Interviewer: The target is a bacterial ABM domain-containing protein: MPHILEMPCFKIKDGVSEADFLRAHEKFNREFMSKQKGYVSHSLIRNGAKWFDVAVWDSVASKQKAYIDIYKYDGIEEYMSFIDQEGTDDDIPLYTVVTTY

The starting minibinder is: MLTKREKVYVELMVRNSKMIEDSYKIYKRGKFSEEGKEPVEFFAGVYKDFYKVFKKEGLENLPIAEALKKLSDEDKKKLLKLYLKHLEKI

Modelled complex:
């Protein structure tokens, strides 16, 4: 089964400390993402004011299960509070990881 | 009016909207792996409940993400209740 990659694009809210957001993102990865079955990797990248949350899963099913279980994560409200919902993409394509060296 | 927590969950539903739509398509075809059965059935069940609300509001022909954004806060709460009910089953 090939790995799959997603990279939702978003902006953080005006007036938010980037350092505070980066701490919240690290916490989100440590407490939730990295513990999910089928988690492969999680990278945060940016281009100016646009942020991309790159996640690789071992299967579509693993990603789907994580997105179901995120409602049970106690820290999700805190993490989402940093994110400008109006600046977030609604359609998040899935990519097949053909190869990684 | 949506609480802060409800707004977060509605946004998560928006992020999940493509998966909900795609899972319903897969579900209707009936050809999916044993590994993918649980999440496909979960999102397909969500789709069916959301469709009933969207149809009543004349929004059934829009992508779910767009339809969610057009709903009143009261209807968003209704959809959230339906979504959480599915979550309780698993």
């Amino acid at each position: 089964m090939p790995h799959i990659l997603e990279m939702p694009c978003f902006k953080i809210k005006d007036g938010v400390s980037e350092a505070d957001f980066l701490r919240a993102h690290e916490k989100f990865n440590r407490e939730f993402m990295s513990k999910q079955k089928g988690y492969v990797s999680h990278s945060l990248i940016r281009n100016g004011a646009k942020w991309f949350d790159v996640a690789v899963w071992d299967s579509v099913a693993s990603k789907q299960k994580a997105y179901i279980d995120i409602y049970k994560y106690d820290g999700i409200e805190e993490y989402m509070s940093f994110i400008d919902q109006e600046g977030t993409d609604d359609d998040i394509p899935l990519y097949t990881v053909v190869t990684t060296y | 009016m949506l609480t802060k927590r409800e707004k977060v969950y509605v946004e998560l539903m928006v992020r999940n909207s493509k998966m909900i739509e795609d899972s319903y398509k897969i579900y209707k075809r009936g050809k999916f792996s044993e590994e993918g059965k649980e999440p496909v059935e979960f999102f397909a069940g969500v789709y069916k409940d959301f469709y009933k609300v969207f149809k009543k509001e004349g929004l059934e022909n829009l992508p779910i993400a767009e339809a969610l954004k057009k709903l009143s806060d009261e209807d968003k709460k209704k959809l959230l209740k339906l979504y959480l009910k599915h979550l309780e089953k698993i």

Every structure and binding outcome discussed here is computed, not measured.

In round one, does L12R/L84Y/L87I improve on the starting binder, our first reference?

Designer: No, predicted binding declines sharply. Binder L12 lies against target I70, Y71 and M80, while arginine keeps only I70. Binder Y84 and I87 gain contact, but binder K69 loses its salt bridge to target D90. Placing a charge in a hydrophobic patch is a likely cost, though no edit is isolated.

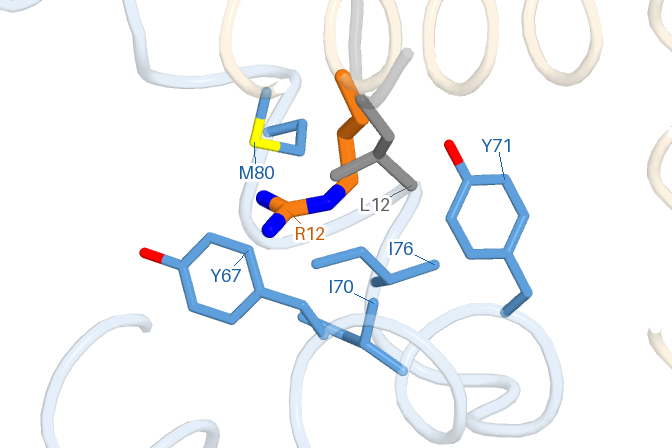
L12R near target I70, Y71 and M80, with the old side chain gray, the new one orange and target residues blue. Here and below, any dashes link polar atoms that lie close in one sampled model; the text follows the consensus of the predictions, so the two can differ.

Interviewer: Does V10I/G36Q/I90V hurt or help?

Designer: It helps predicted binding and becomes the reference. The contacts hardly explain why: binder I10 has no steady partner, Q36 only grazes target V60, A61 and Q64, and binder V90 stays peripheral.

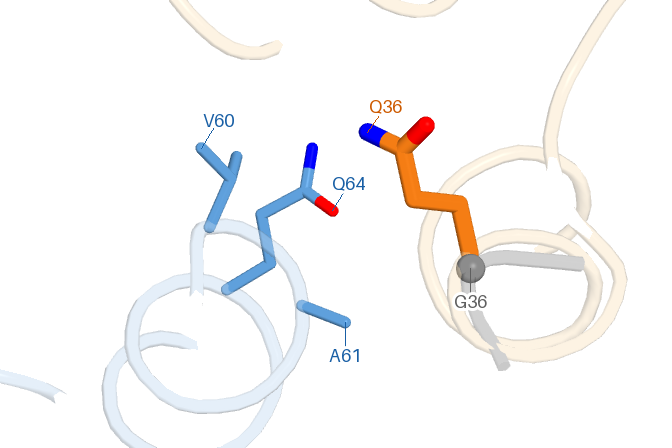
G36Q beside target V60, A61 and Q64.

Interviewer: How does predicted affinity change with S17K/M19W/E35S/V90E?

Designer: It falls steeply. Binder K17 gains a salt bridge to target D90, but tryptophan at binder position 19 leaves target Y67 for V60. Binder S35 and E90 make only glancing contact. Losing methionine's fit against the aromatic ring may outweigh the gains.

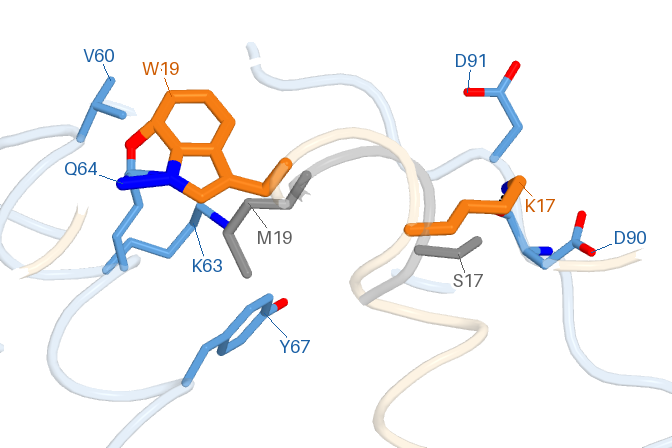
M19W and S17K with target V60, Q64, Y67 and D90.

Interviewer: Does V14I/N16A bind better than the reference?

Designer: Yes, predicted binding improves, and both edits carry forward. Binder I14 still only brushes target D90, and alanine touches target Y67 less than asparagine did. Binder L12 gains target I76, so a smaller residue at 16 may let the first helix settle better.

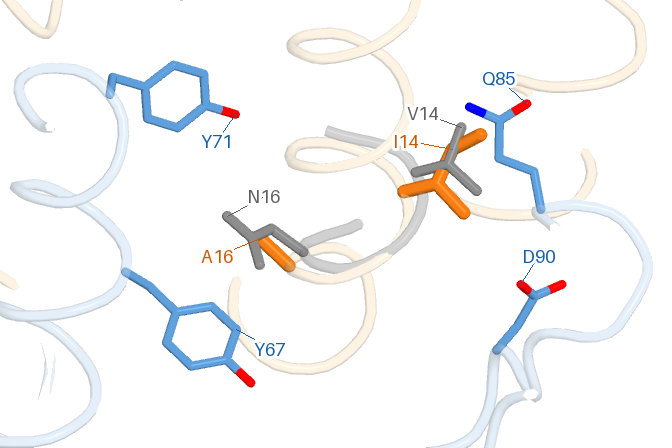
N16A and V14I near target Y67 and D90.

Interviewer: Is E35W/L87W a help or a hindrance?

Designer: A large hindrance, in the prediction. Binder W35 rests on target M1, S59 and A61 but loses glutamate's hydrogen bond to S59. Binder W87 adds target K72 and a hydrogen bond to the target I68 backbone. Despite those contacts, the rings may be too bulky.

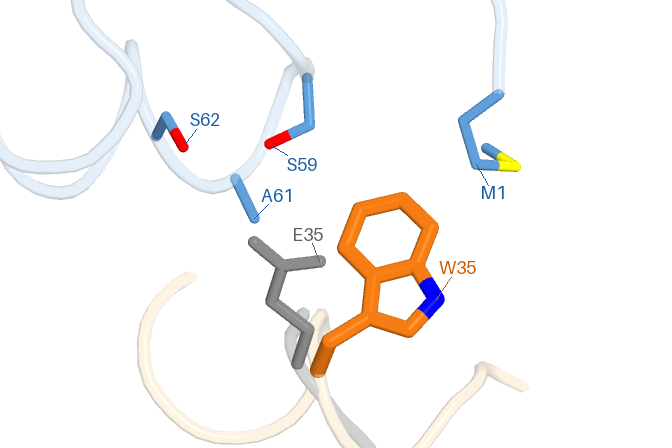
E35W beside target M1, S59 and A61.

Interviewer: What does M19Y/E35A/Y83L/L87Q do to predicted affinity?

Designer: It drops a long way. Binder Y19 adds target L94, and binder L83 keeps target Y71. However, alanine at 35 loses the hydrogen bond to target S59, and glutamine at 87 gives up leucine's nonpolar contact with target I68 and Y71. Either loss could matter.

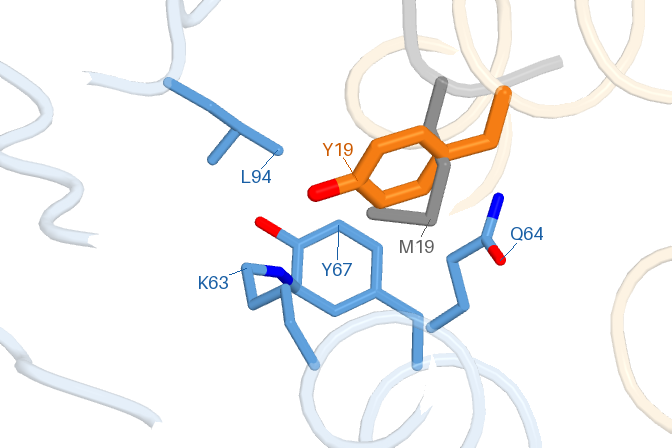
M19Y among target K63, Q64, Y67 and L94.

Interviewer: Is binding improved by V8L/E11F/M19Y?

Designer: No, predicted binding is on a par, so the reference stays. Binder L8 adds target I76, binder F11 adds target M80 and T88, and binder Y19 keeps methionine's partners. Meanwhile binder L12 trades target I70, I76 and M80 for Y67, perhaps offsetting the gains.

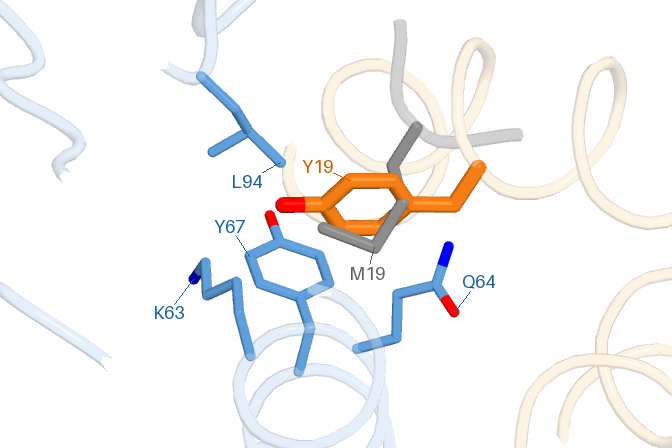
M19Y near target K63, Q64 and Y67.

Interviewer: Does K7E/E11A/M13L/Y83L help or hurt?

Designer: It helps predicted binding, giving a new reference. Binder L13 keeps the backbone hydrogen bond to target Y71 and now nestles against that residue, where binder L83 also stays. Binder A11 still meets target Q85, and binder E7 has no steady contact. Leucine may suit the aromatic ring, but the edits share the credit.

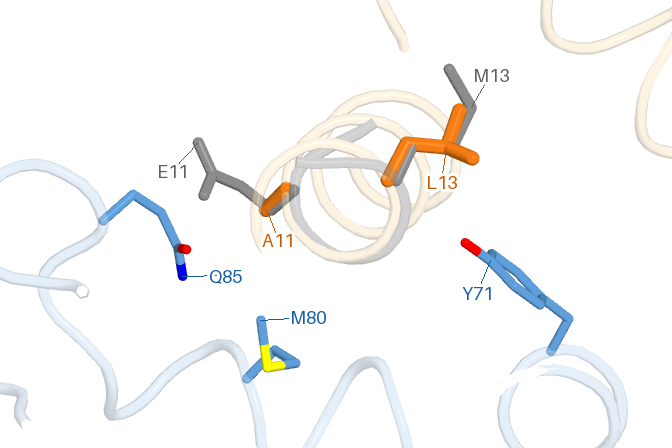
E11A and M13L with target Y71, M80 and Q85.

Interviewer: How does predicted affinity respond to Y9F/E74K?

Designer: It holds steady, and the reference stands. Binder F9 still leans on target Y71 without tyrosine's hydrogen bond to its backbone, so the hydroxyl looks dispensable. Binder position 74 has no stable partner either way.

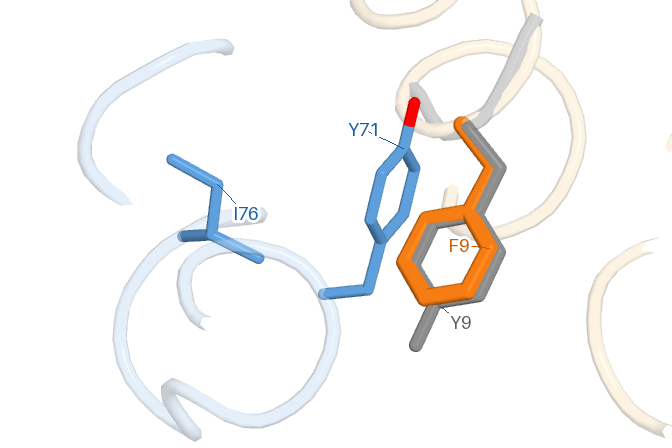
Y9F beside target Y71 and I76.

Interviewer: Does V8A/Y9F improve on the reference?

Designer: No, modelled binding is comparable, and neither edit is kept. Binder V8 touches target I76, E77 and M80, whereas alanine reaches only M80. Binder L12 picks up target I76, possibly compensating, and binder F9 behaves as before.

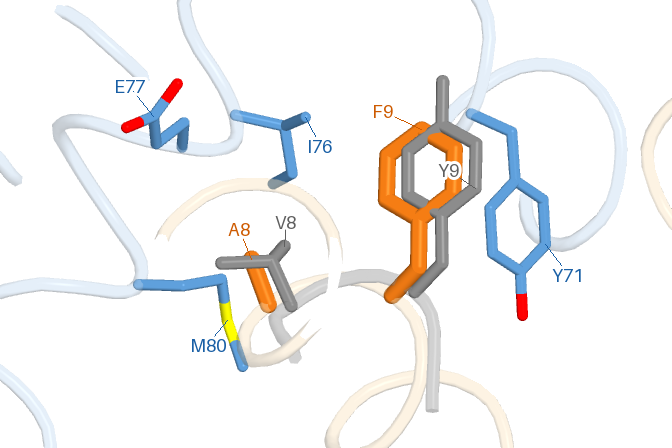
V8A and Y9F near target Y71, I76, E77 and M80.

Interviewer: Does R5K/P63S hurt or help?

Designer: Neither, by prediction, so the reference stays. Binder R5's salt bridge to target E77 fades to a faint contact with lysine, suggesting it contributes little. Binder position 63 engages nothing steadily, before or after.

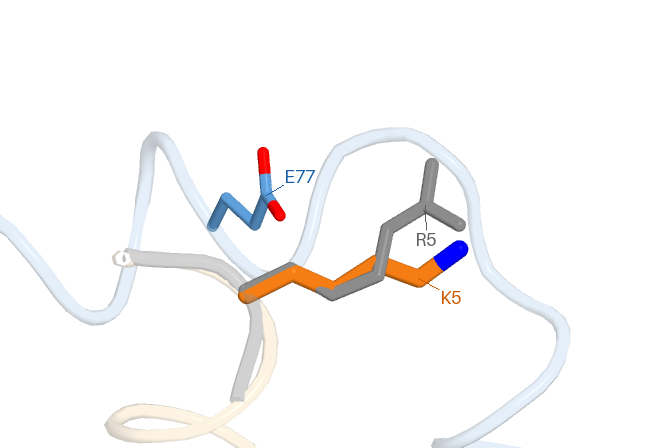
R5K beside target E77.

Interviewer: Describe the change in predicted affinity with R5K/A16G/F32Y/E60D.

Designer: It stays level, and nothing carries forward. The same salt bridge goes, and binder G16 replaces alanine's packing against target Y67 with a backbone hydrogen bond, consistent with a close approach there. Binder loop positions 32 and 60 have no lasting contacts.

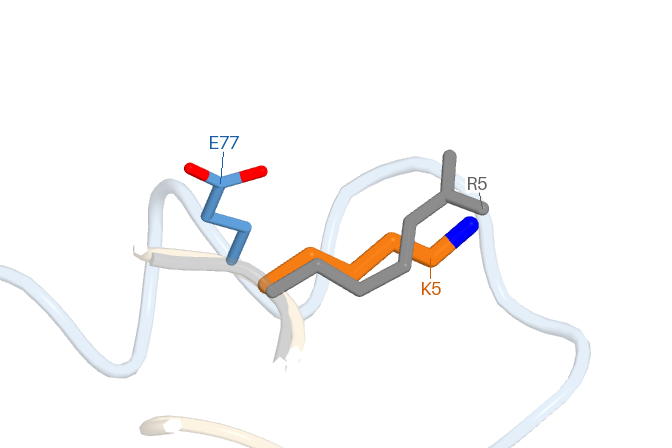
R5K with target E77.

Interviewer: Is R5K/F43N/Y51Q any better than the reference?

Designer: No, predicted binding is similar, and the reference remains. Binder F43 lies across target Q64, Y67 and I68, and asparagine loses them all, so this ring seems less important than it looks. Binder K5 again lacks the salt bridge, and Q51 has no steady partner.

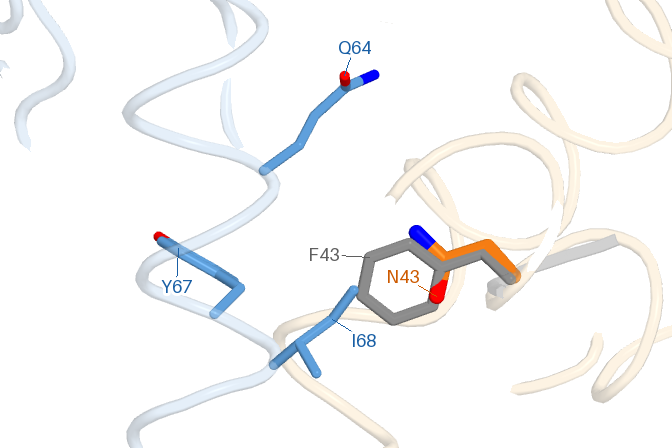
F43N near target Q64, Y67 and I68.

Interviewer: Does A11H/L13I/A16V help or hurt?

Designer: It hurts predicted binding. The edited positions keep their respective partners, target Q85, Y71 and Y67, so the contacts offer no explanation. Isoleucine and valine branch near the backbone, which may suit this closely fitted helix less well.

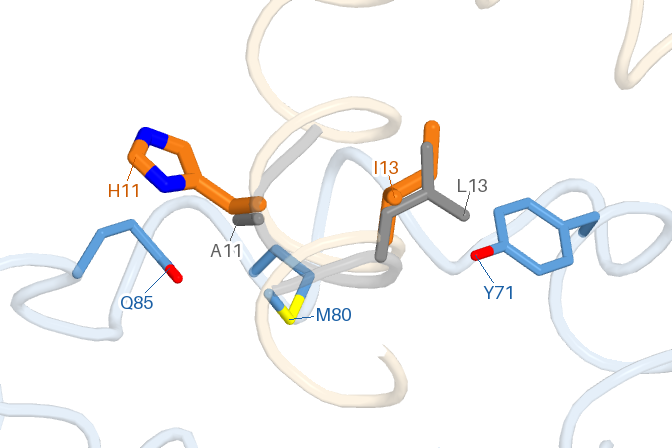
A11H and L13I with target Y71, M80 and Q85.

Interviewer: What happens to predicted affinity with A16P/S23D/E35R?

Designer: It falls. Binder D23 gains a hydrogen bond to target Q64, and binder R35 gains a salt bridge to target D58 and hydrogen bonds to S59 and S62. Binder P16 still meets target Y67, but proline disrupts helices, which may outweigh those additions.

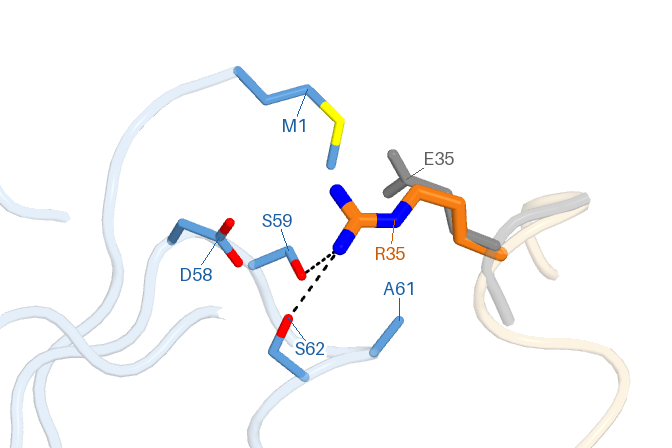
E35R among target D58, S59 and S62.

Interviewer: Does K18E/E35Q/L83R/V90S improve binding?

Designer: No, predicted binding is far weaker. Binder Q35 gains a hydrogen bond to target S59, but binder S90 loses the backbone one to target K72. Binder E18 brings like charge near target D91, and binder R83 puts a charge where leucine met target Y71. Both charges are plausible costs.

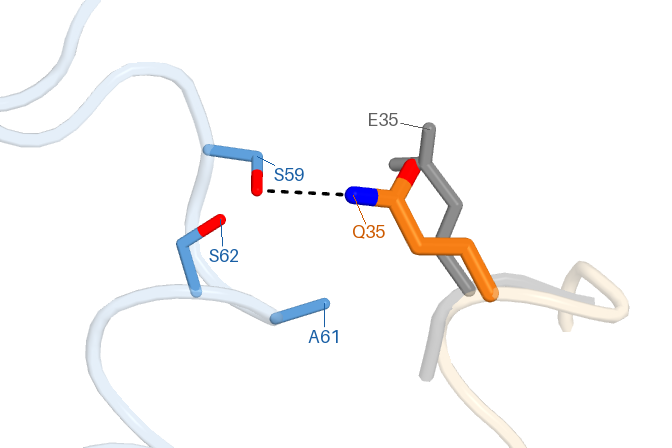
E35Q beside target S59, A61 and S62.

Interviewer: Is M19Y/E35A/E38Q/F42N helpful or harmful?

Designer: Very harmful to predicted binding. Binder N42 nearly loses target I68, which phenylalanine covered, and binder Q38 loses target K65. Binder A35 remains marginal, while Y19 gains hydrogen bonds to target K63 and the I92 backbone. Reduced nonpolar cover for target I68 may contribute.

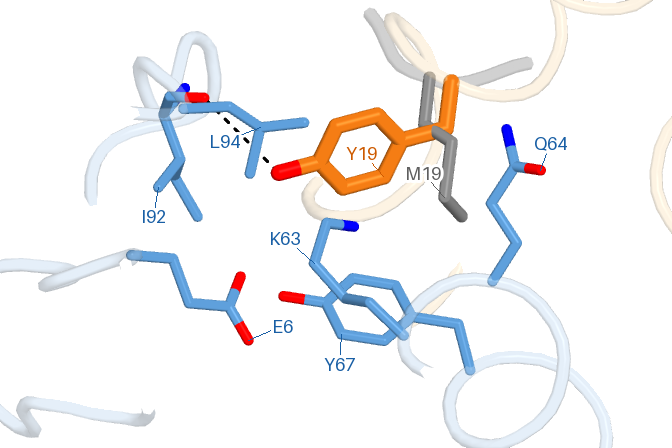
M19Y among target K63, Y67, I92 and L94.

Interviewer: How does R15E/F42M/L83M affect predicted affinity?

Designer: It falls sharply. Binder position 15 shifts from target I92 to T88, and binder V90 loses its backbone hydrogen bond to target K72. The methionines retain target I68 and Y71. Glutamate may be unwelcome near the target's acidic loop, though the flexible methionines could also fit less well.

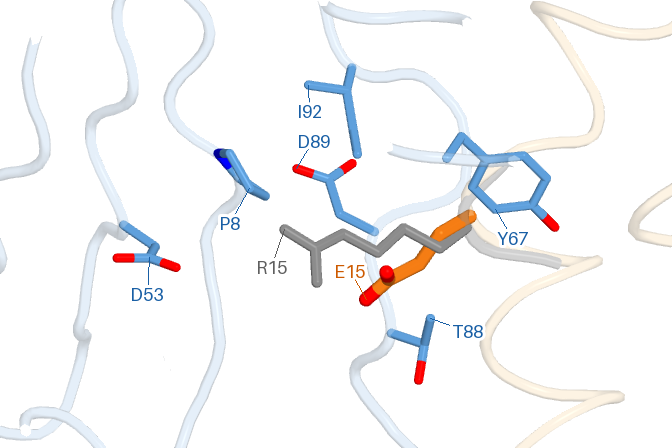
R15E near target T88, D89 and I92.

Interviewer: Does Y9N/L12E/S23D bind better than the reference?

Designer: No, predicted binding declines greatly, and the binder cannot be placed reliably, so its new contacts are unknown. Binder Y9 and L12 together covered target I70, Y71 and M80, a surface that probably disfavors polar or charged replacements.

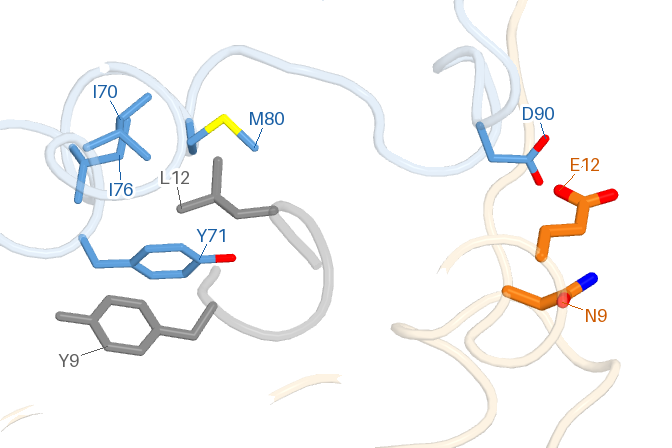
L12E and Y9N laid onto the reference's pose, near target I70, Y71 and M80.

Interviewer: Which design comes out best overall?

Designer: The one from round eight, carrying K7E/V10I/E11A/M13L/V14I/N16A/G36Q/Y83L/I90V. It has a confidently modelled interface and is predicted to bind far better than the start. Its sequence is: MLTKREEVYIALLIRASKMIEDSYKIYKRGKFSEEQKEPVEFFAGVYKDFYKVFKKEGLENLPIAEALKKLSDEDKKKLLKLLLKHLEKV

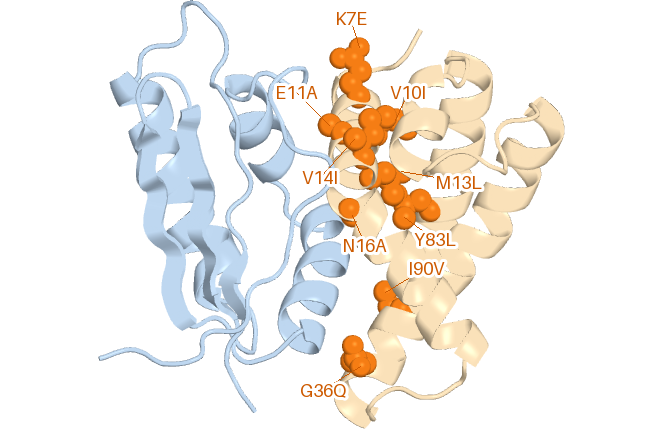
The final complex, with the target pale blue, the binder pale orange and side chains that differ from the start as orange spheres.

Interviewer: What does this target want from a binder?

Designer: The predictions favor nonpolar cover over target Y67, I68, I70, Y71 and M80. Since edits come in groups, each position's role is an inference. On the binder, that means leucines at 12, 13, 83 and 87 and an aromatic ring at 9, all around target Y71, plus phenylalanine at 42 against target I68. Facing target Y67, binder position 16 does best with alanine or glycine, and methionine serves well at 19.

At the edge, the predictions favor keeping binder R15, K18 and K69 near the target's acidic loop. Binder E35 is also worth keeping, since every round replacing it fares worse, although never with that edit alone. Binder positions 5, 8 and 43 appear more forgiving.

They disfavor charge at binder positions 12 and 83, acidic residues at 15 and 18, valine or proline at 16, and tryptophan at 19 or 87. Extra hydrogen bonds and salt bridges at the rim do not appear to make up for a disturbed hydrophobic center.